The target is Multiprotein-bridging factor 1.

Target sequence: MATDGKAVQKIFGEVLRAVRTEREISQQDLALEADLDRTYISMLERGLRQPTLSTLIALADAMGIDAASLVQETTDRLRT

Starting nanobody sequence: EVQLVESGGGVVQPGGSLRLSCAASGFKFQFFYMSWVRQAPGKGPEWVSSISGYGGTTLYADSVKGRFTISRDNSKNTLYLQMNSLRPEDTALYYCARDLRHRFRRYPDVSSQGTLVTVSS

Backbone model:
Amino acid sequence: MATDGKAVQKIFGEVLRAVRTEREISQQDLALEADLDRTYISMLERGLRQPTLSTLIALADAMGIDAASLVQETTDRLRT
Amino acid sequence: EVQLVESGGGVVQPGGSLRLSCAASGFKFQFFYMSWVRQAPGKGPEWVSSISGYGGTTLYADSVKGRFTISRDNSKNTLYLQMNSLRPEDTALYYCARDLRHRFRRYPDVSSQGTLVTVSS
Repeated sequence: MATDGKAVQKIFGEVLRAVRTEREISQQDLALEADLDRTYISMLERGLRQPTLSTLIALADAMGIDAASLVQETTDRLRT
Repeated sequence: EVQLVESGGGVVQPGGSLRLSCAASGFKFQFFYMSWVRQAPGKGPEWVSSISGYGGTTLYADSVKGRFTISRDNSKNTLYLQMNSLRPEDTALYYCARDLRHRFRRYPDVSSQGTLVTVSS
């Protein structure tokens, strides 16, 4: 898979928002559960930041899913 | 509308096998842990097994470890429970549940009606 970092960053943001909203979690609640800044979550969802692996894991744990699920959905969307 | 519809229950002899299915609709199946729960006659609900959205994590109650296998097929929106080496104490109403896993705990929010599994000779 040829990887464009900006494309990955954008797609991950879309995935994060999709998972969060499908699970009915607000940005504020996600920030509290993941011990992150709400503004940072907003920037991730808008494709303005690339998360570290530890941040990815923290977000997944806070949403009650596997971190691998976020990665899988991101890679699936990159192929389309 | 979120729906879970299970099937595959029935009567089986001790030592036998049975496979339960749970068809999901109305939500993004792959975004949720799914669980199997059972309720024996006159008892409270007992958690049996859980599986993560893409199947990378599976969890089992000690009472079923090594005998039951949870799986899912996200292309079919279907959850499965393979039950082997069944015992009379496995007799129960089995139902599937969507699990929010809110705040690191099991938090079922939608469940199916249930299918009866009876293990007797």

All structures and outcomes described here come from computation, not from experiment.

The first design carries Q30I, replacing a binder glutamine that only grazes the target's Glu73. It is expected to be a weaker binder than the starting sequence, which remains the template, the best design so far on which each substitution is made. The variant cannot be placed reliably on the target; a branched, nonpolar side chain may suit this polar spot poorly.

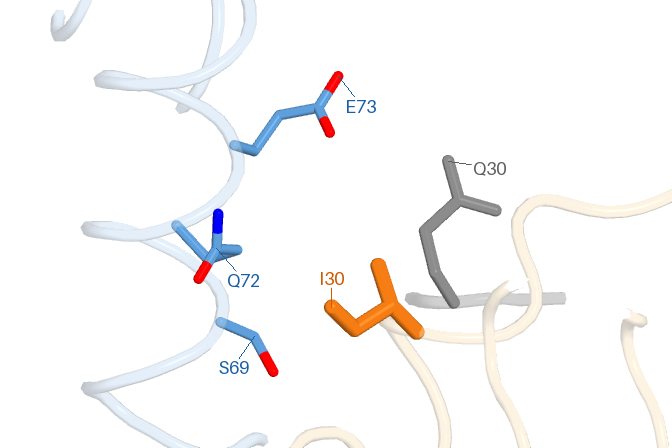
Q30I near target Ser69, Gln72 and Glu73, with the old side chain in gray, the new one in orange and target residues in blue. Each close-up shows one of several predicted models, with close polar atoms joined by dashes; a bond that most other predictions lack is treated as absent in the text.

F31Y adds a hydroxyl to a ring that lies against the target's Ala18, Val19, Glu22 and Glu73, at a position that also makes a backbone hydrogen bond with Arg23. The prediction is essentially unchanged, and the template keeps Phe31. Tyrosine retains these contacts and adds hydrogen bonds to target Glu73 and Arg77, which perhaps only repay the cost of taking the hydroxyl out of water.

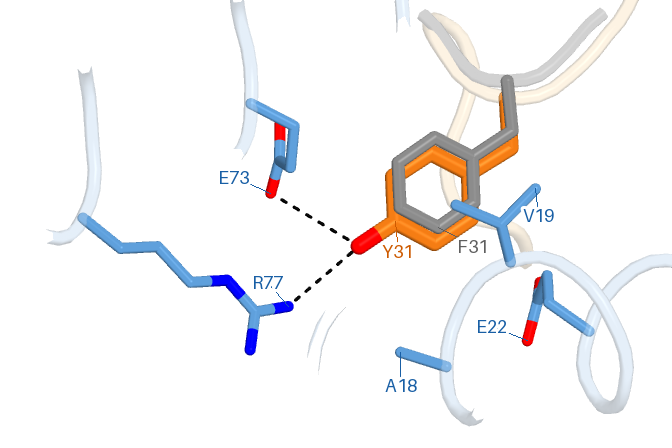
F31Y among target Ala18, Val19, Glu22, Glu73 and Arg77.

The binder's neighboring Phe32 rests on target Glu22 and Arg23, and F32T exchanges it for a small polar residue. The result is a large predicted loss. No dependable binding geometry emerges, probably because threonine cannot cover the aliphatic stems of those residues as a broad ring does.

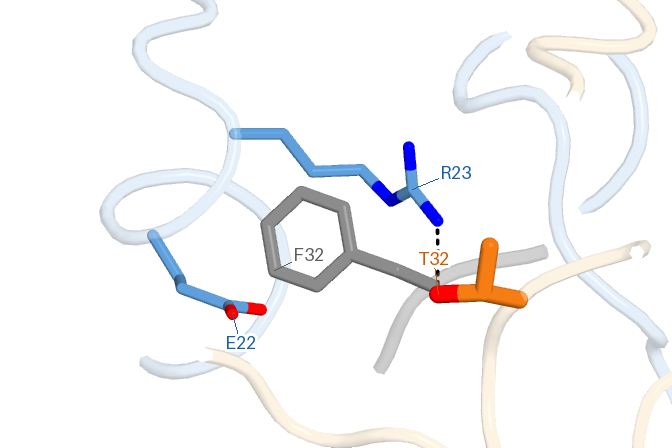
F32T beside target Glu22 and Arg23.

Y33R replaces a tyrosine that contacts the target's Ile65 and hydrogen-bonds to its Asp66. This design comes out behind in the prediction, and its placement is uncertain. Arginine could in principle pair with the aspartate, but charge seems a poor substitute for the ring and its hydroxyl.

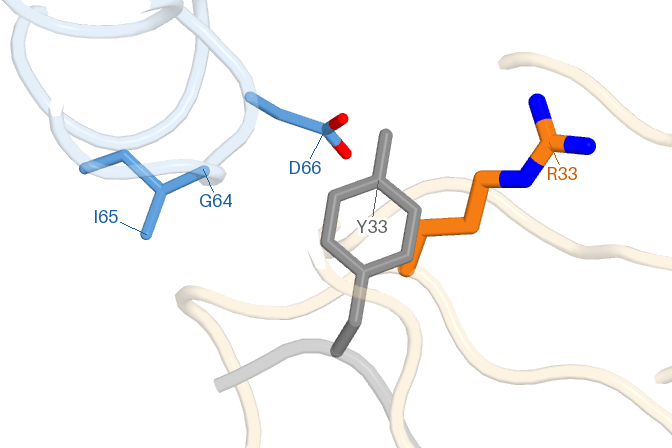
Y33R at target loop residues Gly64, Ile65 and Asp66.

Y33L offers the same target residues, Ile65 and Asp66, an aliphatic side chain in place of the tyrosine. It is expected to be a much weaker binder. The model again finds no settled arrangement, which suggests that hydrophobicity alone is not enough here.

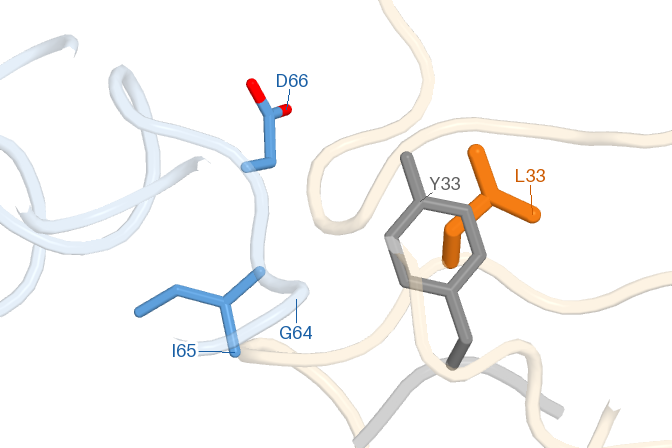
Y33L next to target Gly64, Ile65 and Asp66.

R103G removes a binder side chain that forms a salt bridge with target Glu33. It brings a predicted gain and becomes the template. Gly103 makes a backbone hydrogen bond with target Asp61, while the binder's Phe31 gains contact with target Val15, and its Leu100 with target Gly64. The binder appears to settle into a somewhat different position, with contacts that outweigh the lost ion pair.

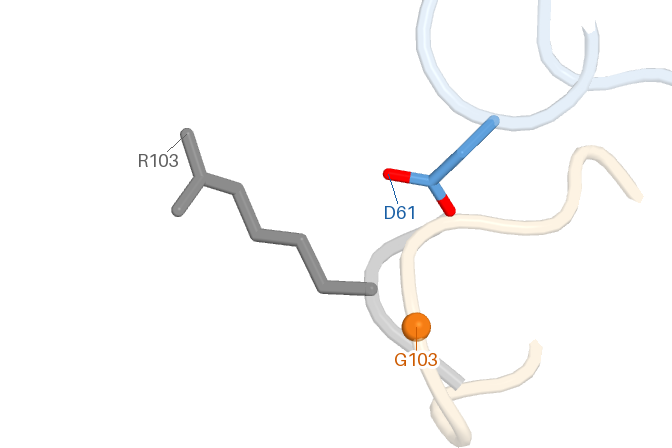
R103G near target Asp61, with the old binder superimposed on the new pose.

In this template, Gln30 has a backbone hydrogen bond with target Ser69, and Q30R gives the position a positive charge. The design falls far behind in the prediction. Arg30 forms a salt bridge with target Glu73, but the Ser69 bond disappears, as does that between binder Gly103 and target Asp61. The ion pair may pull the binder out of register.

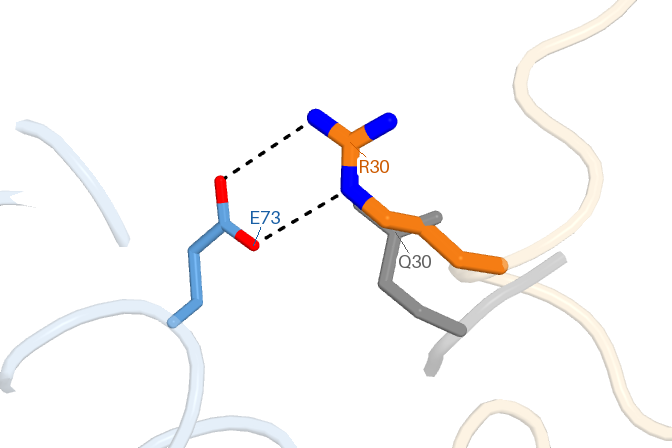
Q30R beside target Glu73.

F32D puts a carboxylate in place of the ring that now lies on target Arg23 and Ile65. The predicted loss is large, and no trustworthy complex results. As with threonine, the likely cause is missing nonpolar surface, for which a charge complementary to Arg23 does not compensate.

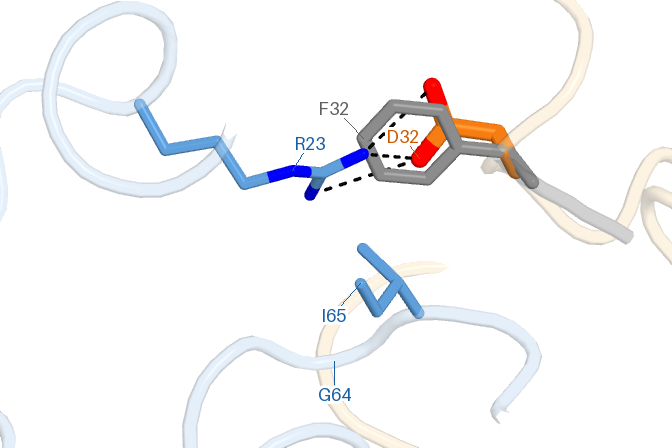
F32D with target Arg23, Gly64 and Ile65.

The binder's Arg98 sits close to the like charge of target Arg23, and R98M makes it neutral. This variant is expected to be a weaker binder. Methionine finds no lasting partner, and two backbone hydrogen bonds are lost, from binder Arg101 to target Gly64 and from binder Gly103 to target Asp61. Arg98 may support the shape of the loop that follows it.

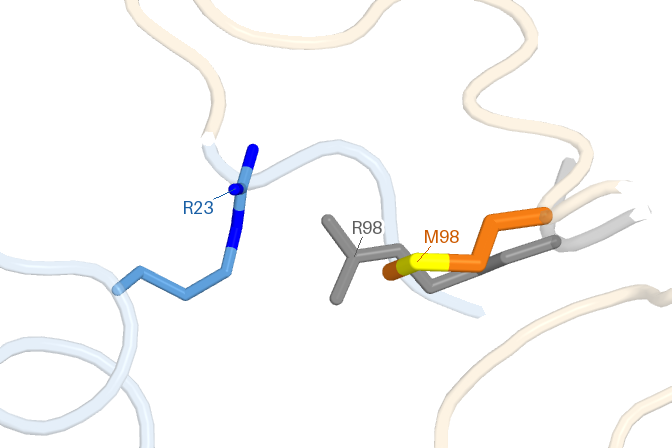
R98M near target Arg23.

G103A adds a methyl group to the binder residue that has a backbone bond with target Asp61. The design comes out far behind in the prediction and cannot be positioned with confidence. The loop may be disturbed, but no contacts are available to explain so large an effect.

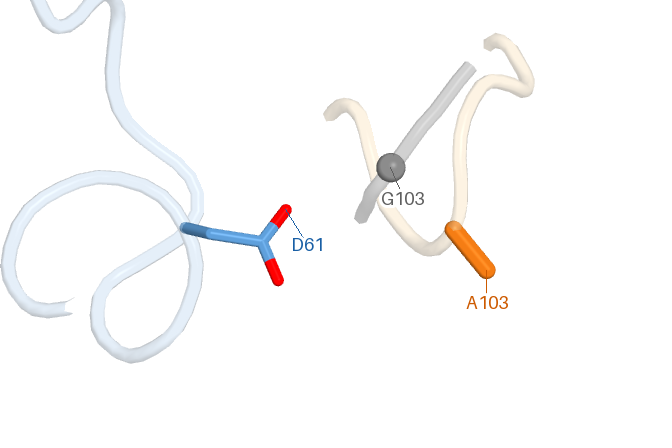
G103A near target Asp61, with the variant superimposed on the earlier design's pose.

R98L puts a branched hydrophobic residue in place of the binder arginine near target Arg23. The outcome is a predicted loss. Leucine has no steady contact with the target, and although binder Phe104 now meets target Glu33, the backbone bonds lost with methionine are lost again. This strengthens the inference that Arg98 has a structural role worth more than any repulsion costs.

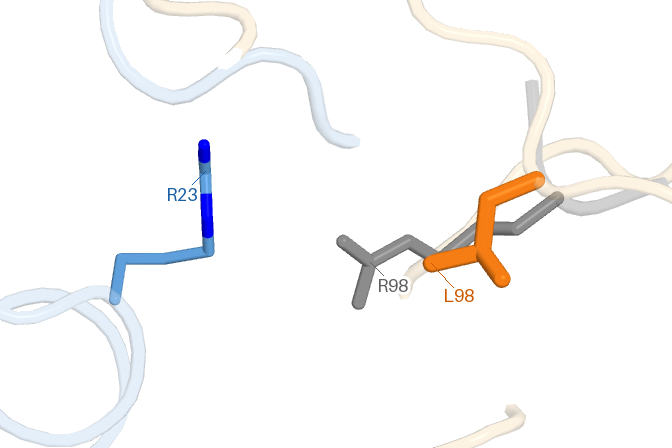
R98L alongside target Arg23.

G26R places a long, charged side chain where the binder only brushes target Glu22. The prediction stays level, and the substitution is not kept. Binder His102 picks up contact with target Asp61, but Arg26 itself scarcely reaches Glu22, so the position is probably too peripheral to matter much.

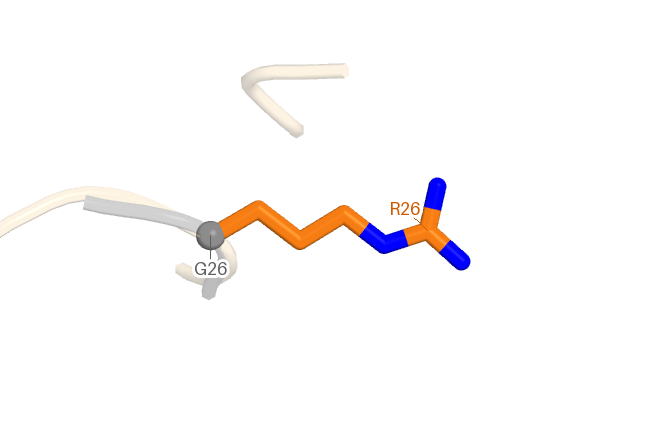
G26R, with no target residue close enough to be drawn.

K28L exchanges a lysine lying against target Ala18 and Glu22 for a shorter, uncharged residue. The design is expected to be a much stronger binder and becomes the template. Leu28 rests on target Val19 and Glu22. The lysine made no salt bridge here, and this helical surface seems to reward a compact hydrocarbon that can lie against it without burying a charge.

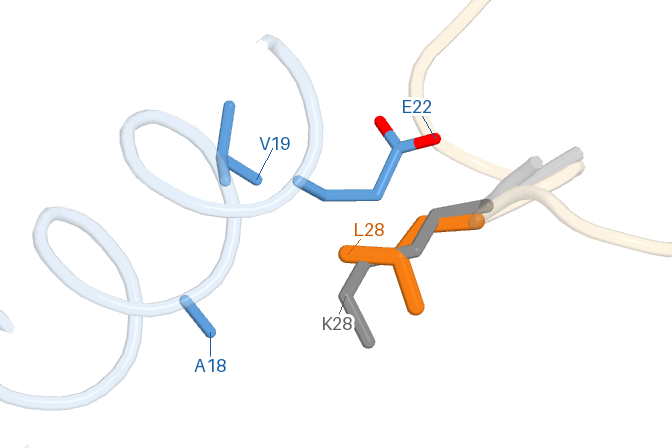
K28L against target Ala18, Val19 and Glu22.

G103R returns arginine to the position where glycine has its backbone bond with target Asp61. There is no appreciable predicted change, and Gly103 stays. Arginine now makes the same backbone bond instead of its original salt bridge. The earlier gain from R103G therefore probably reflects a rearranged interface, which in this template holds without glycine.

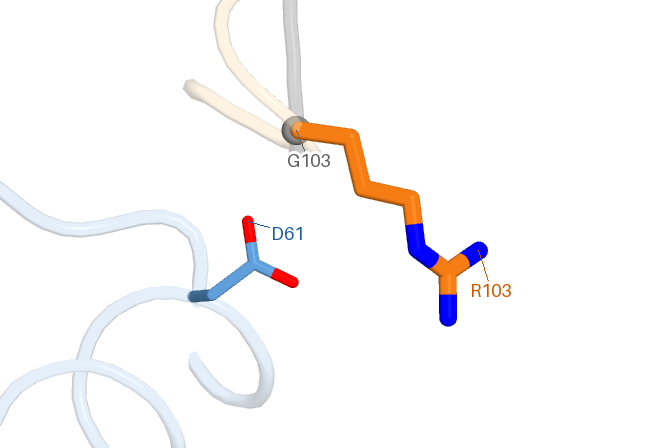
G103R beside target Asp61.

L28R puts a positive charge in place of the leucine that covers target Val19 and Glu22. A large predicted loss follows. Arg28 engages Glu22 through packing, a backbone hydrogen bond and a salt bridge, but it gives up Val19 and approaches the like charge of target Arg77. Together with the lysine result, this suggests that nonpolar fit matters more here than ion pairing.

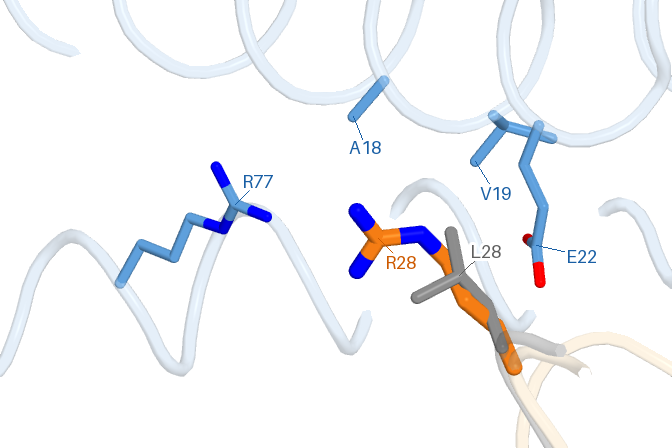
L28R among target Ala18, Val19, Glu22 and Arg77.

F31G removes a ring that by now is surrounded by target Val15, Val19, Ile65, Ser69, Leu70 and Glu73, on a residue whose backbone bonds to that of target Asp66. The variant is expected to be a far weaker binder, and the model cannot settle on its position. Glycine presumably leaves this largely hydrophobic pocket empty.

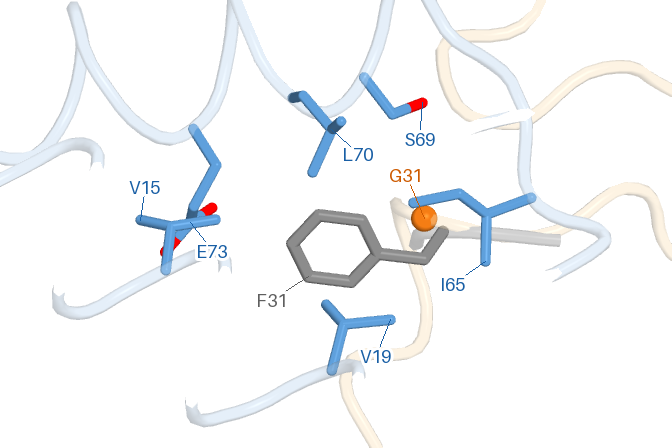
F31G amid target Val15, Val19, Ile65, Ser69, Leu70 and Glu73.

F104G removes another binder ring, one with no persistent contact with the target. This design comes out ahead in the prediction and becomes the template. Gly104 only skims target Asp61, so direct contacts do not explain the gain; less bulk or more backbone freedom may help the loop fit.

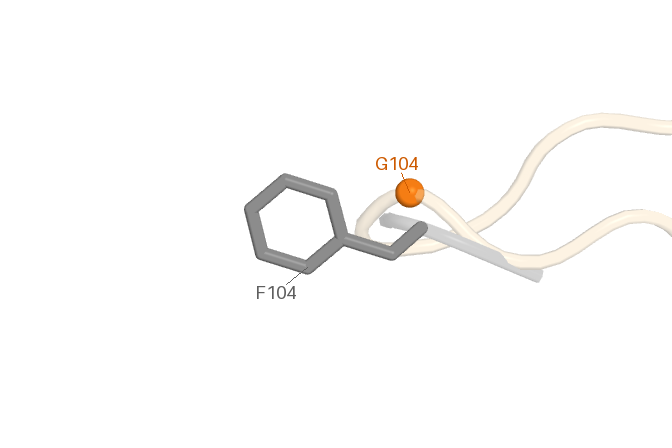
F104G, with no target residue near enough to be shown.

R101K swaps one basic side chain for another at a residue whose backbone bonds to that of target Gly64. The two designs are about equal in the prediction, and Arg101 is retained. Lysine keeps the bond, as is reasonable for an interaction that uses no side-chain atoms.

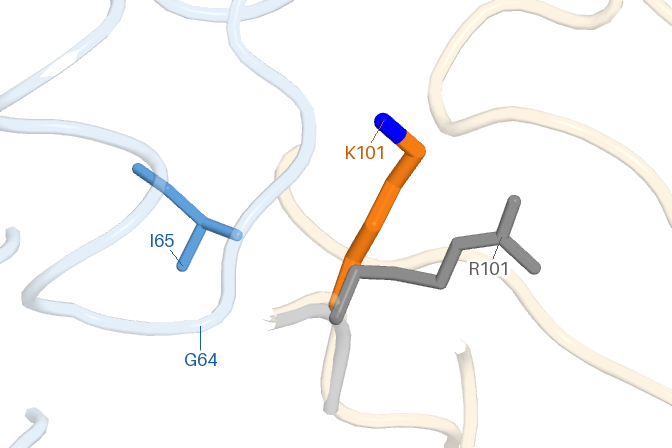
R101K by target Gly64 and Ile65.

G103K introduces lysine at the binder glycine that bonds to target Asp61. The predicted effect is neutral, and the template is unchanged. The backbone bond persists, and binder His102 gains packing with target Glu33 and hydrogen bonds to Glu33 and Asp61, without net benefit. Since lysine and arginine are both tolerated, simple crowding is unlikely to explain the loss with alanine, which occurs in an earlier template.

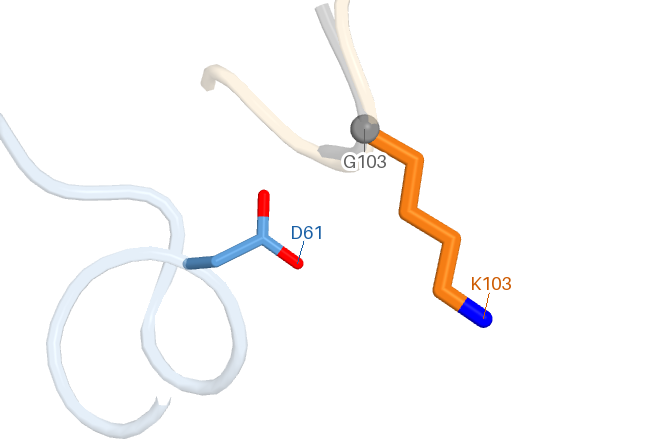
G103K next to target Asp61.

The best design overall combines K28L, R103G and F104G. It is expected to be a much stronger binder than the starting nanobody, and its interface is modelled with confidence.

Final sequence: EVQLVESGGGVVQPGGSLRLSCAASGFLFQFFYMSWVRQAPGKGPEWVSSISGYGGTTLYADSVKGRFTISRDNSKNTLYLQMNSLRPEDTALYYCARDLRHGGRRYPDVSSQGTLVTVSS

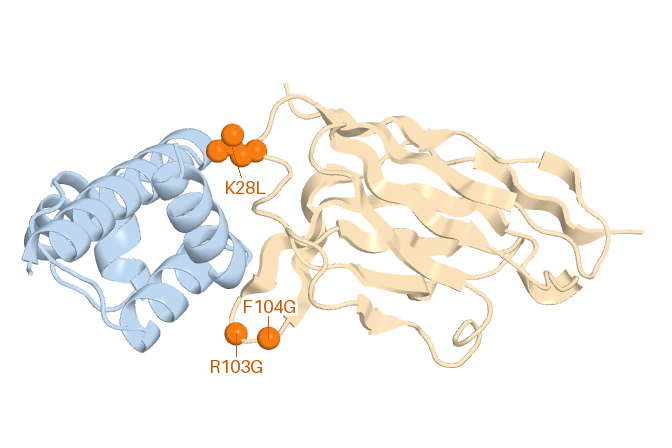
The whole final complex, with the target in pale blue, the binder in pale orange and the side chains that differ from the start as orange spheres.

The predictions favor a binder that brings nonpolar side chains to this target, despite the many charges around the site. Position 31 needs an aromatic ring for the pocket lined by target Val15, Val19, Ile65 and Leu70. Phenylalanine is preferred at 32, against target Arg23 and Ile65, leucine at 28, against Val19 and Glu22, and tyrosine at 33, beside Asp66. On the polar side, binder Gln30 has a backbone bond with target Ser69, and binder Tyr54, which is never varied, contacts target Ser69, Gln72 and Glu73.

The binder loop from Leu100 to Gly103 lies along target Asp61, Ala62 and Gly64, relying heavily on backbone hydrogen bonds. It fares best with Arg98 retained and glycine at 104, while 101 accepts lysine as well as arginine, and 103 accepts glycine, arginine or lysine in the later templates. The predictions disfavor removing the rings at 31 to 33, isoleucine at 30, hydrophobic replacements for Arg98 and, in the one template tried, alanine at 103. They also disfavor arginine at 28 or 30, where a new salt bridge comes at the expense of nonpolar packing or backbone hydrogen bonds.